A methionine at the end of a helix is the landmark of this site on (d)CMP kinase from Bacillota. It belongs to a patch of nonpolar side chains, while other parts of the site are rich in lysine, arginine and acidic residues.

The target sequence was: MMFVCIMGDSCTGKSTLAKTLAKRIDAEVMTGKDYLRLAKDERSAEAVFKKKAESASQSNQHLFYVITEKTQLSLVPDQALRILVTASLETIKDRFAKRMGGNLPKPVEQMLERKYGMFEREQYDCRVNTDQDDFETAMSDILEQLQRIEKNQT

The starting design, a minibinder of 67 residues in four helices, was: REEPLIRLVARLTGIPFEVTAFMFDMFDFVERNGDGEVPESRLEKMERLIHEMTPKQTERLFGLLAP

All structures and changes in binding described here were computed from models of the interface, and none was measured. Each variant was made from the working design, the best up to that point, and compared with it. Edits always refer to the binder.

## Variant 1: E2Y

E2Y, in the loop before helix 1, was predicted to be severely damaging. Glu2 had formed a salt bridge with target Arg37, and with tyrosine there the binder could not be placed reliably. The loss of a negative charge opposite the arginine was a likely cause.

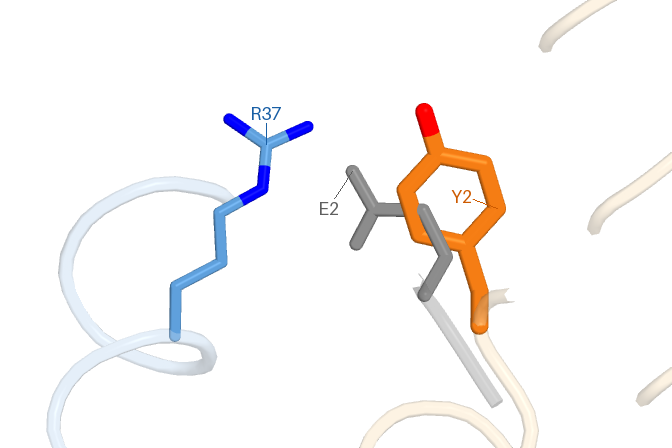
E2Y is shown beside target Arg37, with the old side chain in gray, the new one in orange and the target residue in blue. In every panel, a dashed line is a polar contact in that particular model; a bond that most other predictions lack is treated as absent in the text.

## Variant 2: L8F

The helix 1 edit L8F scored above the starting design. Leu8 had rested against target Leu36 and Asp41; phenylalanine kept both and also reached Lys40 and Glu42, suggesting that the broader ring covered this stretch more fully. Binder Arg11 gained a hydrogen bond to the target Lys40 backbone, while target Lys33 traded packing against binder Phe24 for a salt bridge with binder Glu31. This variant became the working design.

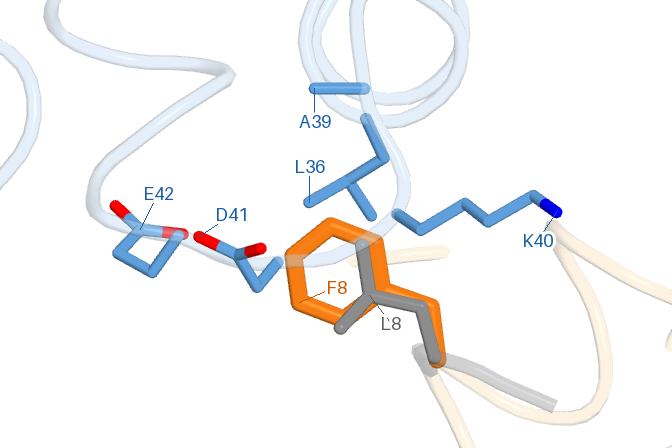
L8F is shown with target Leu36, Ala39, Lys40, Asp41 and Glu42.

## Variant 3: F27L and E31K

Together, F27L and E31K in helix 2 were predicted to destabilize the complex greatly. Phe27 had only grazed target Met100, and Glu31 had paired with target Lys33. No dependable arrangement emerged for the variant. A lysine facing another lysine could have turned attraction into repulsion, but its effect could not be separated from removal of the ring.

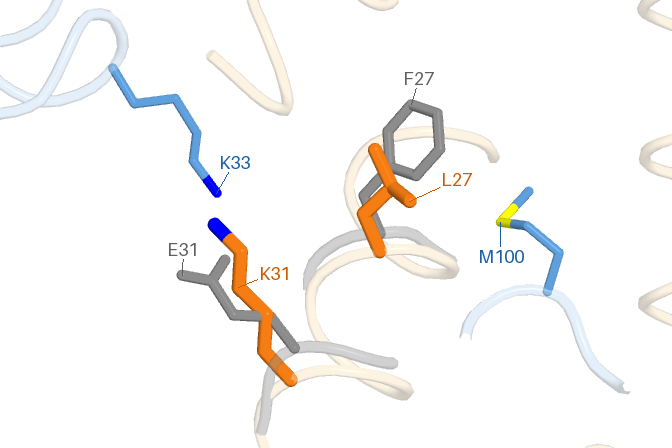
E31K and F27L are laid onto the earlier design's pose, near target Lys33 and Met100.

## Variant 4: E37A

The loop edit E37A was computed to be neutral. Neither glutamate nor alanine made lasting contact with the target, so this charge probably mattered little to the interface. The edit was not kept.

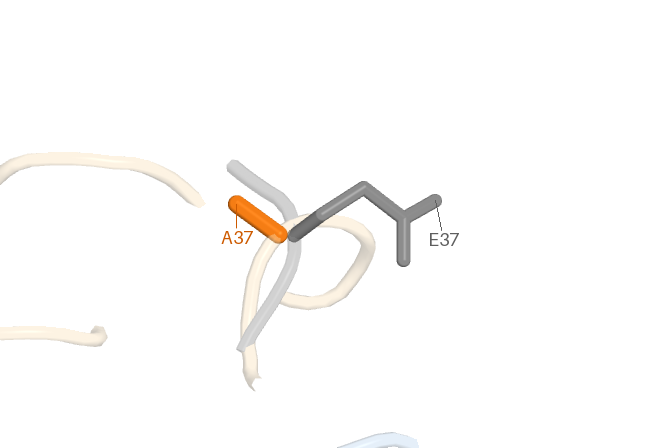
E37A is shown with no target residue close enough to be drawn.

## Variant 5: L5Q and E47Y

Combining L5Q in helix 1 with E47Y in helix 3 gave a variant that scored about level with the working design. Gln5 kept leucine's contact with target Leu36 but lost Arg37. Glu47 had hydrogen-bonded to target Asn103 and touched Pro105; tyrosine lay against both and bonded to the target Met100 backbone. Among other changes, binder Phe8 and Arg11 lost their hold on target Lys40. Gains and losses may have cancelled, and neither edit was retained.

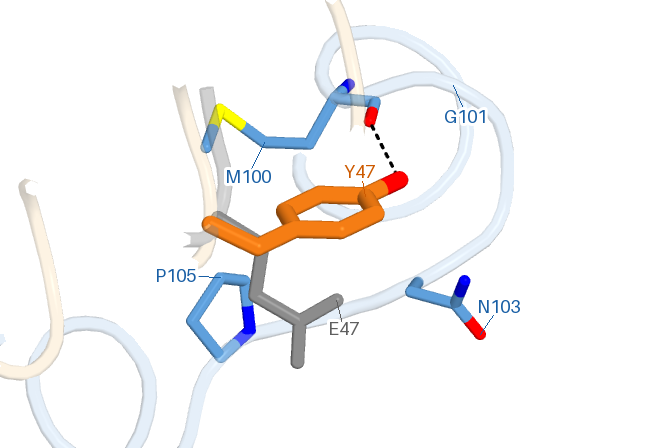
E47Y appears with target Met100, Gly101, Asn103 and Pro105.

## Variant 6: E59Y

In helix 4, E59Y was computed to be highly unfavorable. Glu59 had lain against target Lys115, whereas the tyrosine variant had no well-defined position on the target. An acidic side chain plausibly suited the neighborhood of target Arg114 and Lys115 better than a bulky neutral ring.

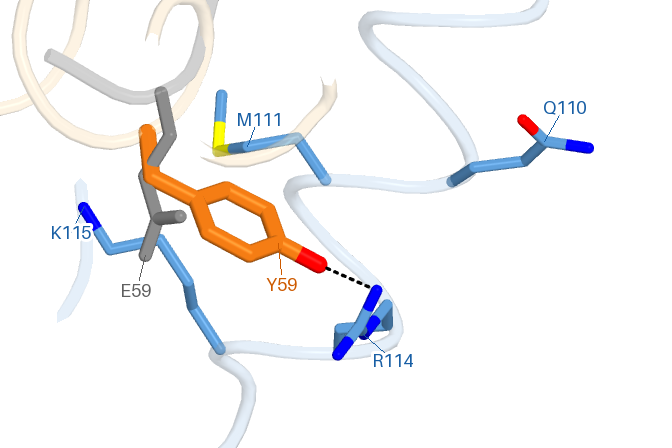
E59Y is shown near target Gln110, Met111, Arg114 and Lys115.

## Variant 7: F24I and I50E

With F24I in helix 2 and I50E in helix 3, the binder scored below the working design. Ile24 lost the light contact that phenylalanine had made with target Lys33 and Arg37. Ile50 had spanned target Pro105, Pro107 and Val108, but glutamate reached only Pro105, and binder Glu47 and His51 also lost contacts. New salt bridges from binder Asp28 did not make up the difference. A charge against this nonpolar surface may have been costly, although neither edit was tested alone.

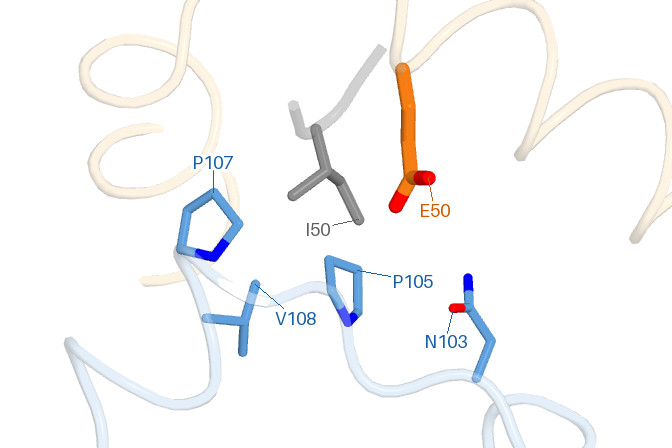
I50E appears with target Asn103, Pro105, Pro107 and Val108.

## Variant 8: P55Y

P55Y, in helix 4, was predicted to be tolerated, with no clear gain. Proline had just brushed target Arg114, while tyrosine settled against both Arg114 and Met111. Added contact was thus not enough to improve the prediction, and Pro55 stayed.

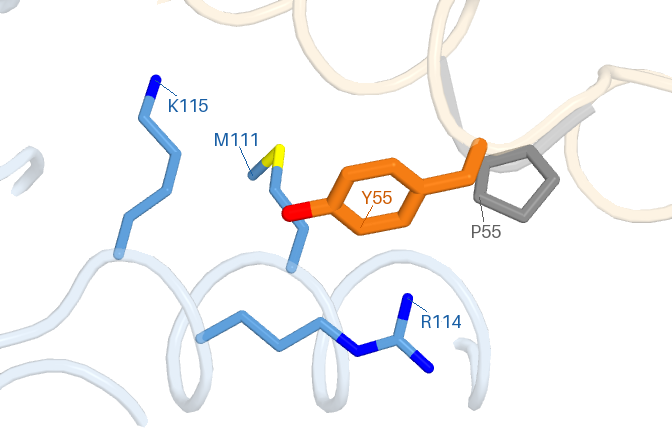
P55Y is shown beside target Met111, Arg114 and Lys115.

## Variant 9: L64P

The variant carrying L64P scored far below the working design. Leu64, in helix 4, had touched target Leu36, and after the edit the complex could not be modelled with confidence. Proline lacks the amide hydrogen used in helical hydrogen bonds, so it may have distorted the end of the helix as well as removing a nonpolar contact.

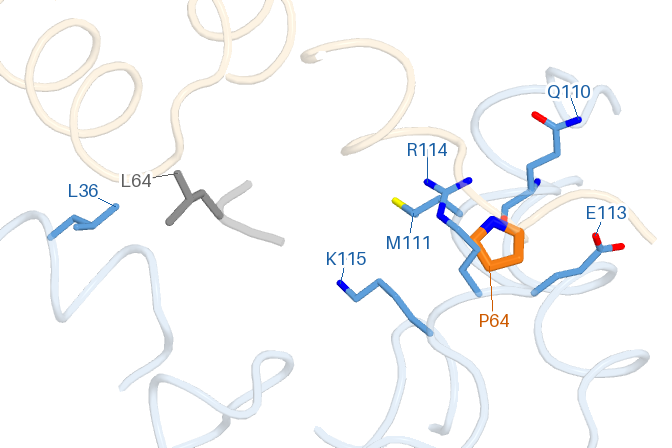
L64P is laid onto the earlier design's pose, with target residues including Leu36, Met111, Arg114 and Lys115.

## Variant 10: F24Y and F62W

The aromatic exchanges F24Y and F62W were computed to make little difference together. Tyr24 skimmed target Lys33 and Arg37 as phenylalanine had, and Trp62 in helix 4 occupied the same hydrophobic patch of target Phe96, Val108 and Met111. Binder Glu47 lost its bond to target Asn103, and binder Ile50 its contact with target Pro105. The patch apparently had room for a larger ring, but the pair was not carried forward.

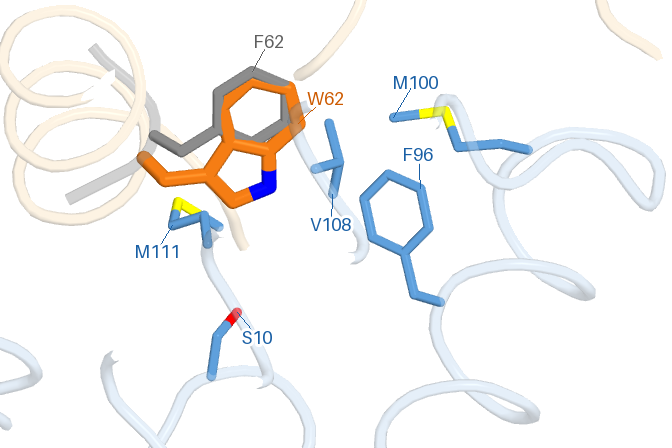
F62W is shown among target Ser10, Phe96, Met100, Val108 and Met111.

## Variant 11: E2D

E2D was predicted to stabilize the complex greatly. Aspartate kept the salt bridge that glutamate had made with target Arg37, on a side chain one methylene shorter. Target Lys33 gained packing from binder Leu5 and Phe24 while losing binder Glu31 and Leu65, and binder Phe27 reached target Arg99. The shorter link may have seated the binder better, though the contacts did not fully explain so large an effect. E2D joined L8F in the working design.

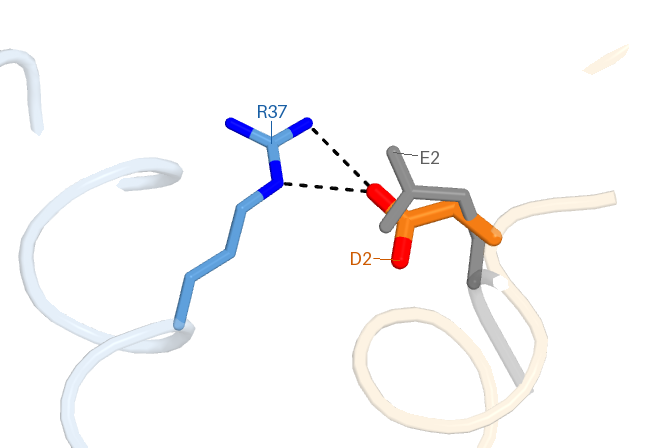
E2D is shown opposite target Arg37.

## Variant 12: A66W

In the C-terminal loop, A66W was computed to be strongly unfavorable. Ala66 had fitted against target Phe96 and Arg99 and made a backbone hydrogen bond to target Ser10. Tryptophan added contacts with target Cys11 and Met100 but lost that bond, and binder Phe27 came away from target Arg99 and Met100. Although salt bridges formed elsewhere, the large ring seemed to crowd out existing packing.

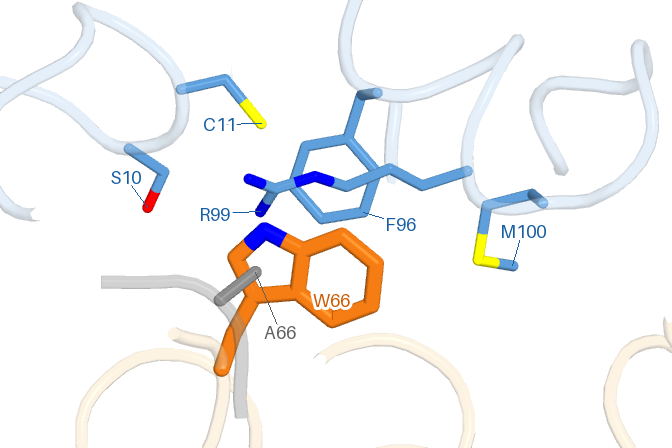
A66W appears with target Ser10, Cys11, Phe96, Arg99 and Met100.

## Variant 13: F62Y

F62Y was predicted to be very damaging. Phe62 had nestled among target Phe96, Met100, Val108 and Met111, and adding a hydroxyl left the binder without a reliable placement. Since the larger tryptophan had been tolerated in variant 10, size alone was an unlikely cause. More probably, the hydroxyl at the ring's tip would have been buried without a hydrogen-bonding partner.

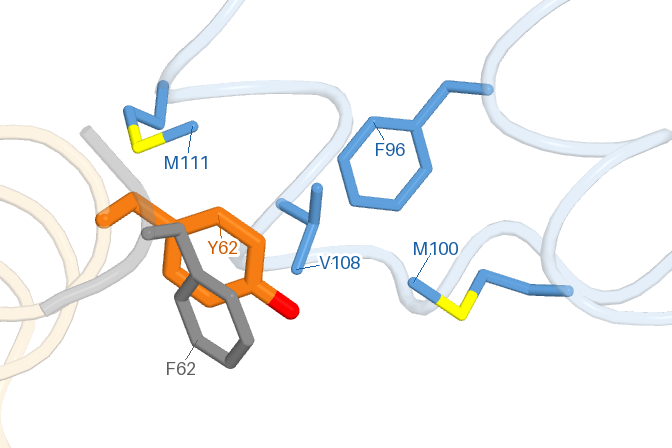
F62Y is shown among target Phe96, Met100, Val108 and Met111.

## Variant 14: L5M and A66Y

The pair L5M and A66Y scored below the working design. Met5 reproduced leucine's contacts with target Lys33, Leu36 and Arg37. Tyr66 preserved alanine's contacts, including the bond to target Ser10, and added packing on target Met100 and a bond to the Arg99 backbone. However, binder Phe24 lost target Lys33, and binder Phe27 again lost target Arg99 and Met100. The resemblance to A66W pointed to bulk at position 66, without excluding a part for L5M.

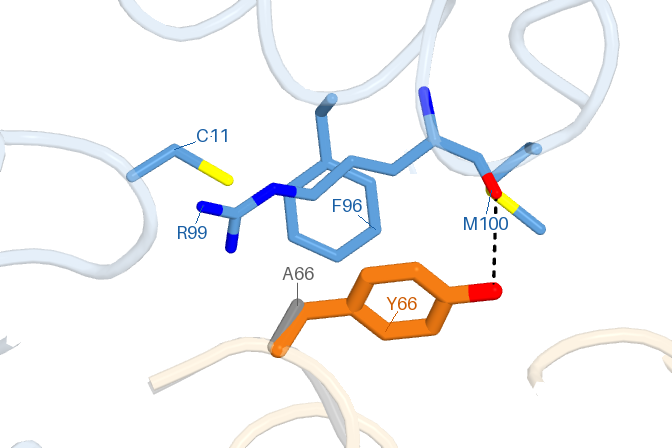
A66Y appears with target Cys11, Phe96, Arg99 and Met100.

## Variant 15: F8K and T58M

F8K with T58M was predicted to be tolerated, without advantage. In place of the ring's broad packing, Lys8 touched target Leu36 and hydrogen-bonded to the backbone of Leu36, Ala39 and Lys40. In helix 4, Met58 met target Pro107, whereas threonine had met Val108 and Met111. Binder Arg11 and Phe24 lost contacts. The new bonds may have offset the lost packing, since an ammonium group suits backbone carbonyls. The working design was unchanged.

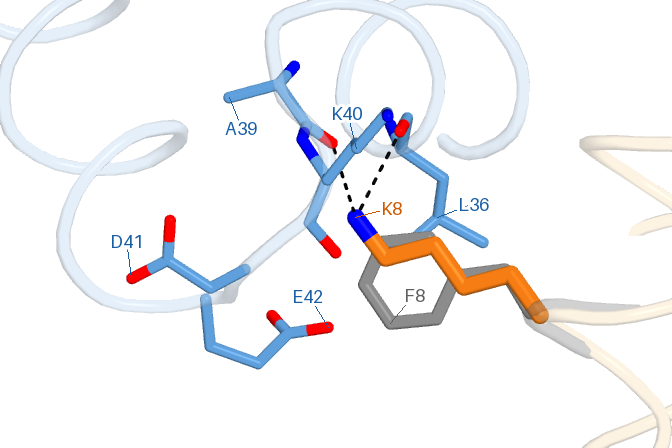
F8K is shown with target Leu36, Ala39, Lys40, Asp41 and Glu42.

## Variant 16: L43F

The helix 3 edit L43F scored much the same as the working design. Leucine had touched target Gly101; phenylalanine lay instead on Asn103 and Pro105, and binder Glu47 lost its hydrogen bond to target Asn103. This looked like an even exchange along the target loop, and Leu43 was retained.

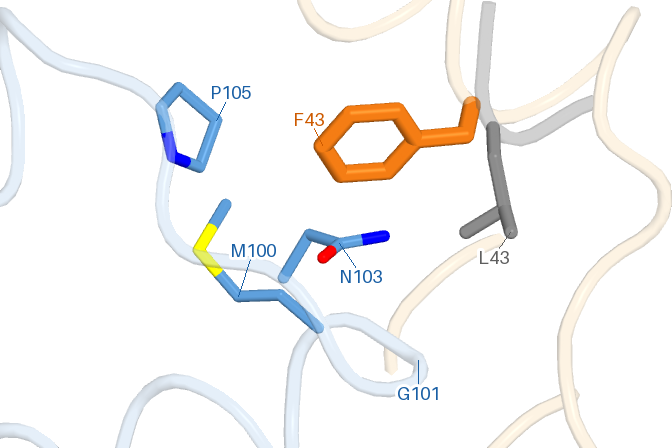
L43F appears beside target Met100, Gly101, Asn103 and Pro105.

## Variant 17: I50F

I50F was predicted to destabilize the complex severely. Phenylalanine kept isoleucine's contacts with target Pro105 and Val108 but lost Pro107. Although some contacts formed elsewhere, binder Val30 and Leu43 left target Gly101, and binder Phe27 left target Arg99. These scattered changes suggested that the ring was too bulky to fit without disturbing its neighbors.

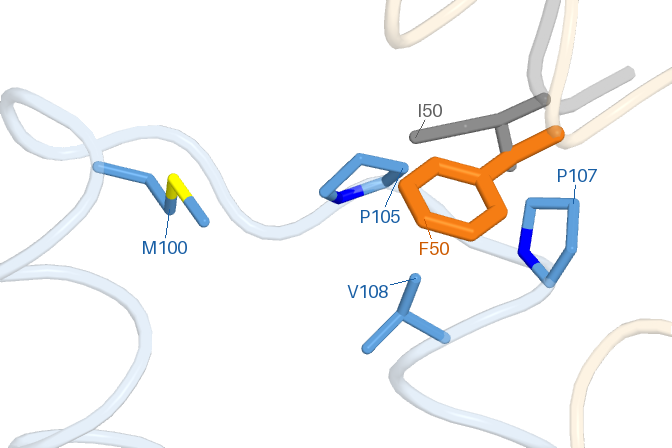
I50F is shown with target Met100, Pro105, Pro107 and Val108.

## Variant 18: F8H and T58D

F8H and T58D together were computed to be unfavorable. His8 retained packing on target Leu36, Lys40 and Asp41, and hydrogen-bonded to target Glu42 and the backbone of Leu36 and Ala39. Asp58 kept target Met111 but lost Val108. The binder shifted as a whole, and its Leu12, Phe24 and Phe27 lost contacts while Asp2 and Val30 gained some. A carboxylate beside the hydrophobic patch was a plausible cause, but the histidine could also have contributed.

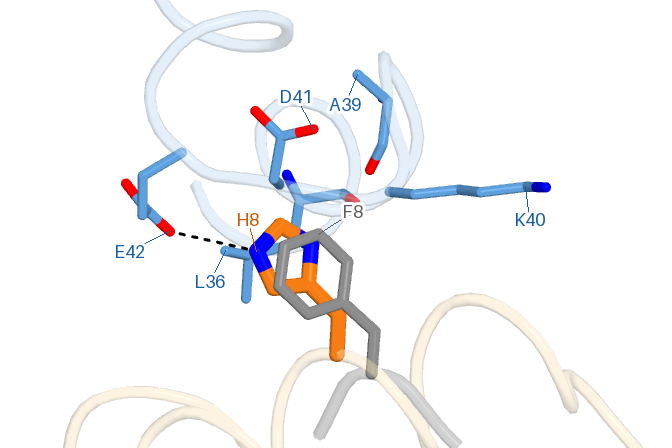
F8H appears with target Leu36, Ala39, Lys40, Asp41 and Glu42.

## Variant 19: D35P and I50A

The combination of D35P and I50A was predicted to be advantageous. Asp35, in the loop after helix 2, had made no persistent contact in the working design, whereas proline rested on target Lys98 and Gly101. Ala50 kept only target Pro105 from isoleucine's contacts, and binder Val30 lost target Gly101. Proline may have stiffened the loop while adding packing, and alanine brought neither charge nor bulk, but the gain could not be assigned to either alone. Both edits were kept.

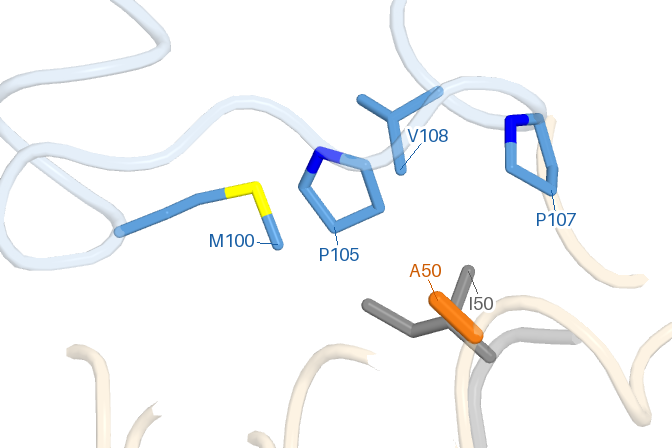
I50A is shown with target Met100, Pro105, Pro107 and Val108.

## The final design and what the target favors

The best design carried E2D, L8F, D35P and I50A. It scored far above the start, and its interface was modelled with confidence.

Its sequence was: RDEPLIRFVARLTGIPFEVTAFMFDMFDFVERNGPGEVPESRLEKMERLAHEMTPKQTERLFGLLAP

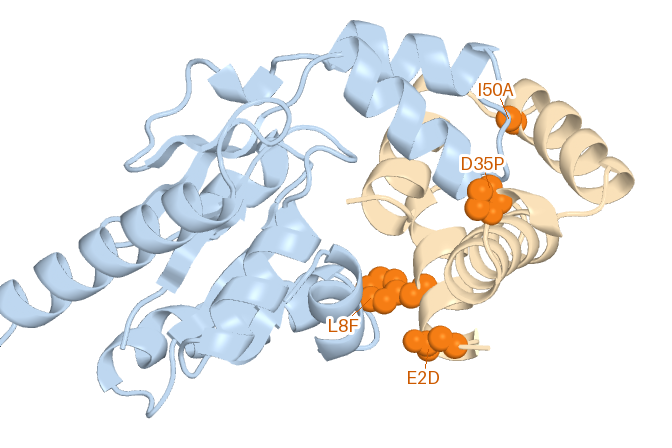
The whole final complex is shown with the target in pale blue, the binder in pale orange and the side chains that differ from the start as orange spheres.

Along the target stretch from Lys33 to Glu42, the predictions favored an acid at binder position 2 to pair with target Arg37, with aspartate well ahead of glutamate. At position 8 they preferred phenylalanine to leucine, although a lysine bonding to the target backbone was tolerated in a paired edit. Binder Leu5, Leu12 and Leu64 completed the nonpolar packing around target Leu36.

On the patch formed by target Phe96, Met100, Val108 and Met111, they favored an aromatic ring without a hydroxyl at binder position 62, accompanied by Phe27 and a small residue at position 66. Around it, the best-scoring binder had glutamate at position 59 near target Lys115, and proline at position 35 combined with alanine at position 50.

The predictions argued against tyrosine at binder positions 2, 59 and 62, large rings at 50 and 66, and proline at 64. Less certainly, because the evidence came from paired edits, they also disfavored a positive charge at position 31 facing target Lys33, and acids at positions 50 and 58 facing the target's nonpolar surface.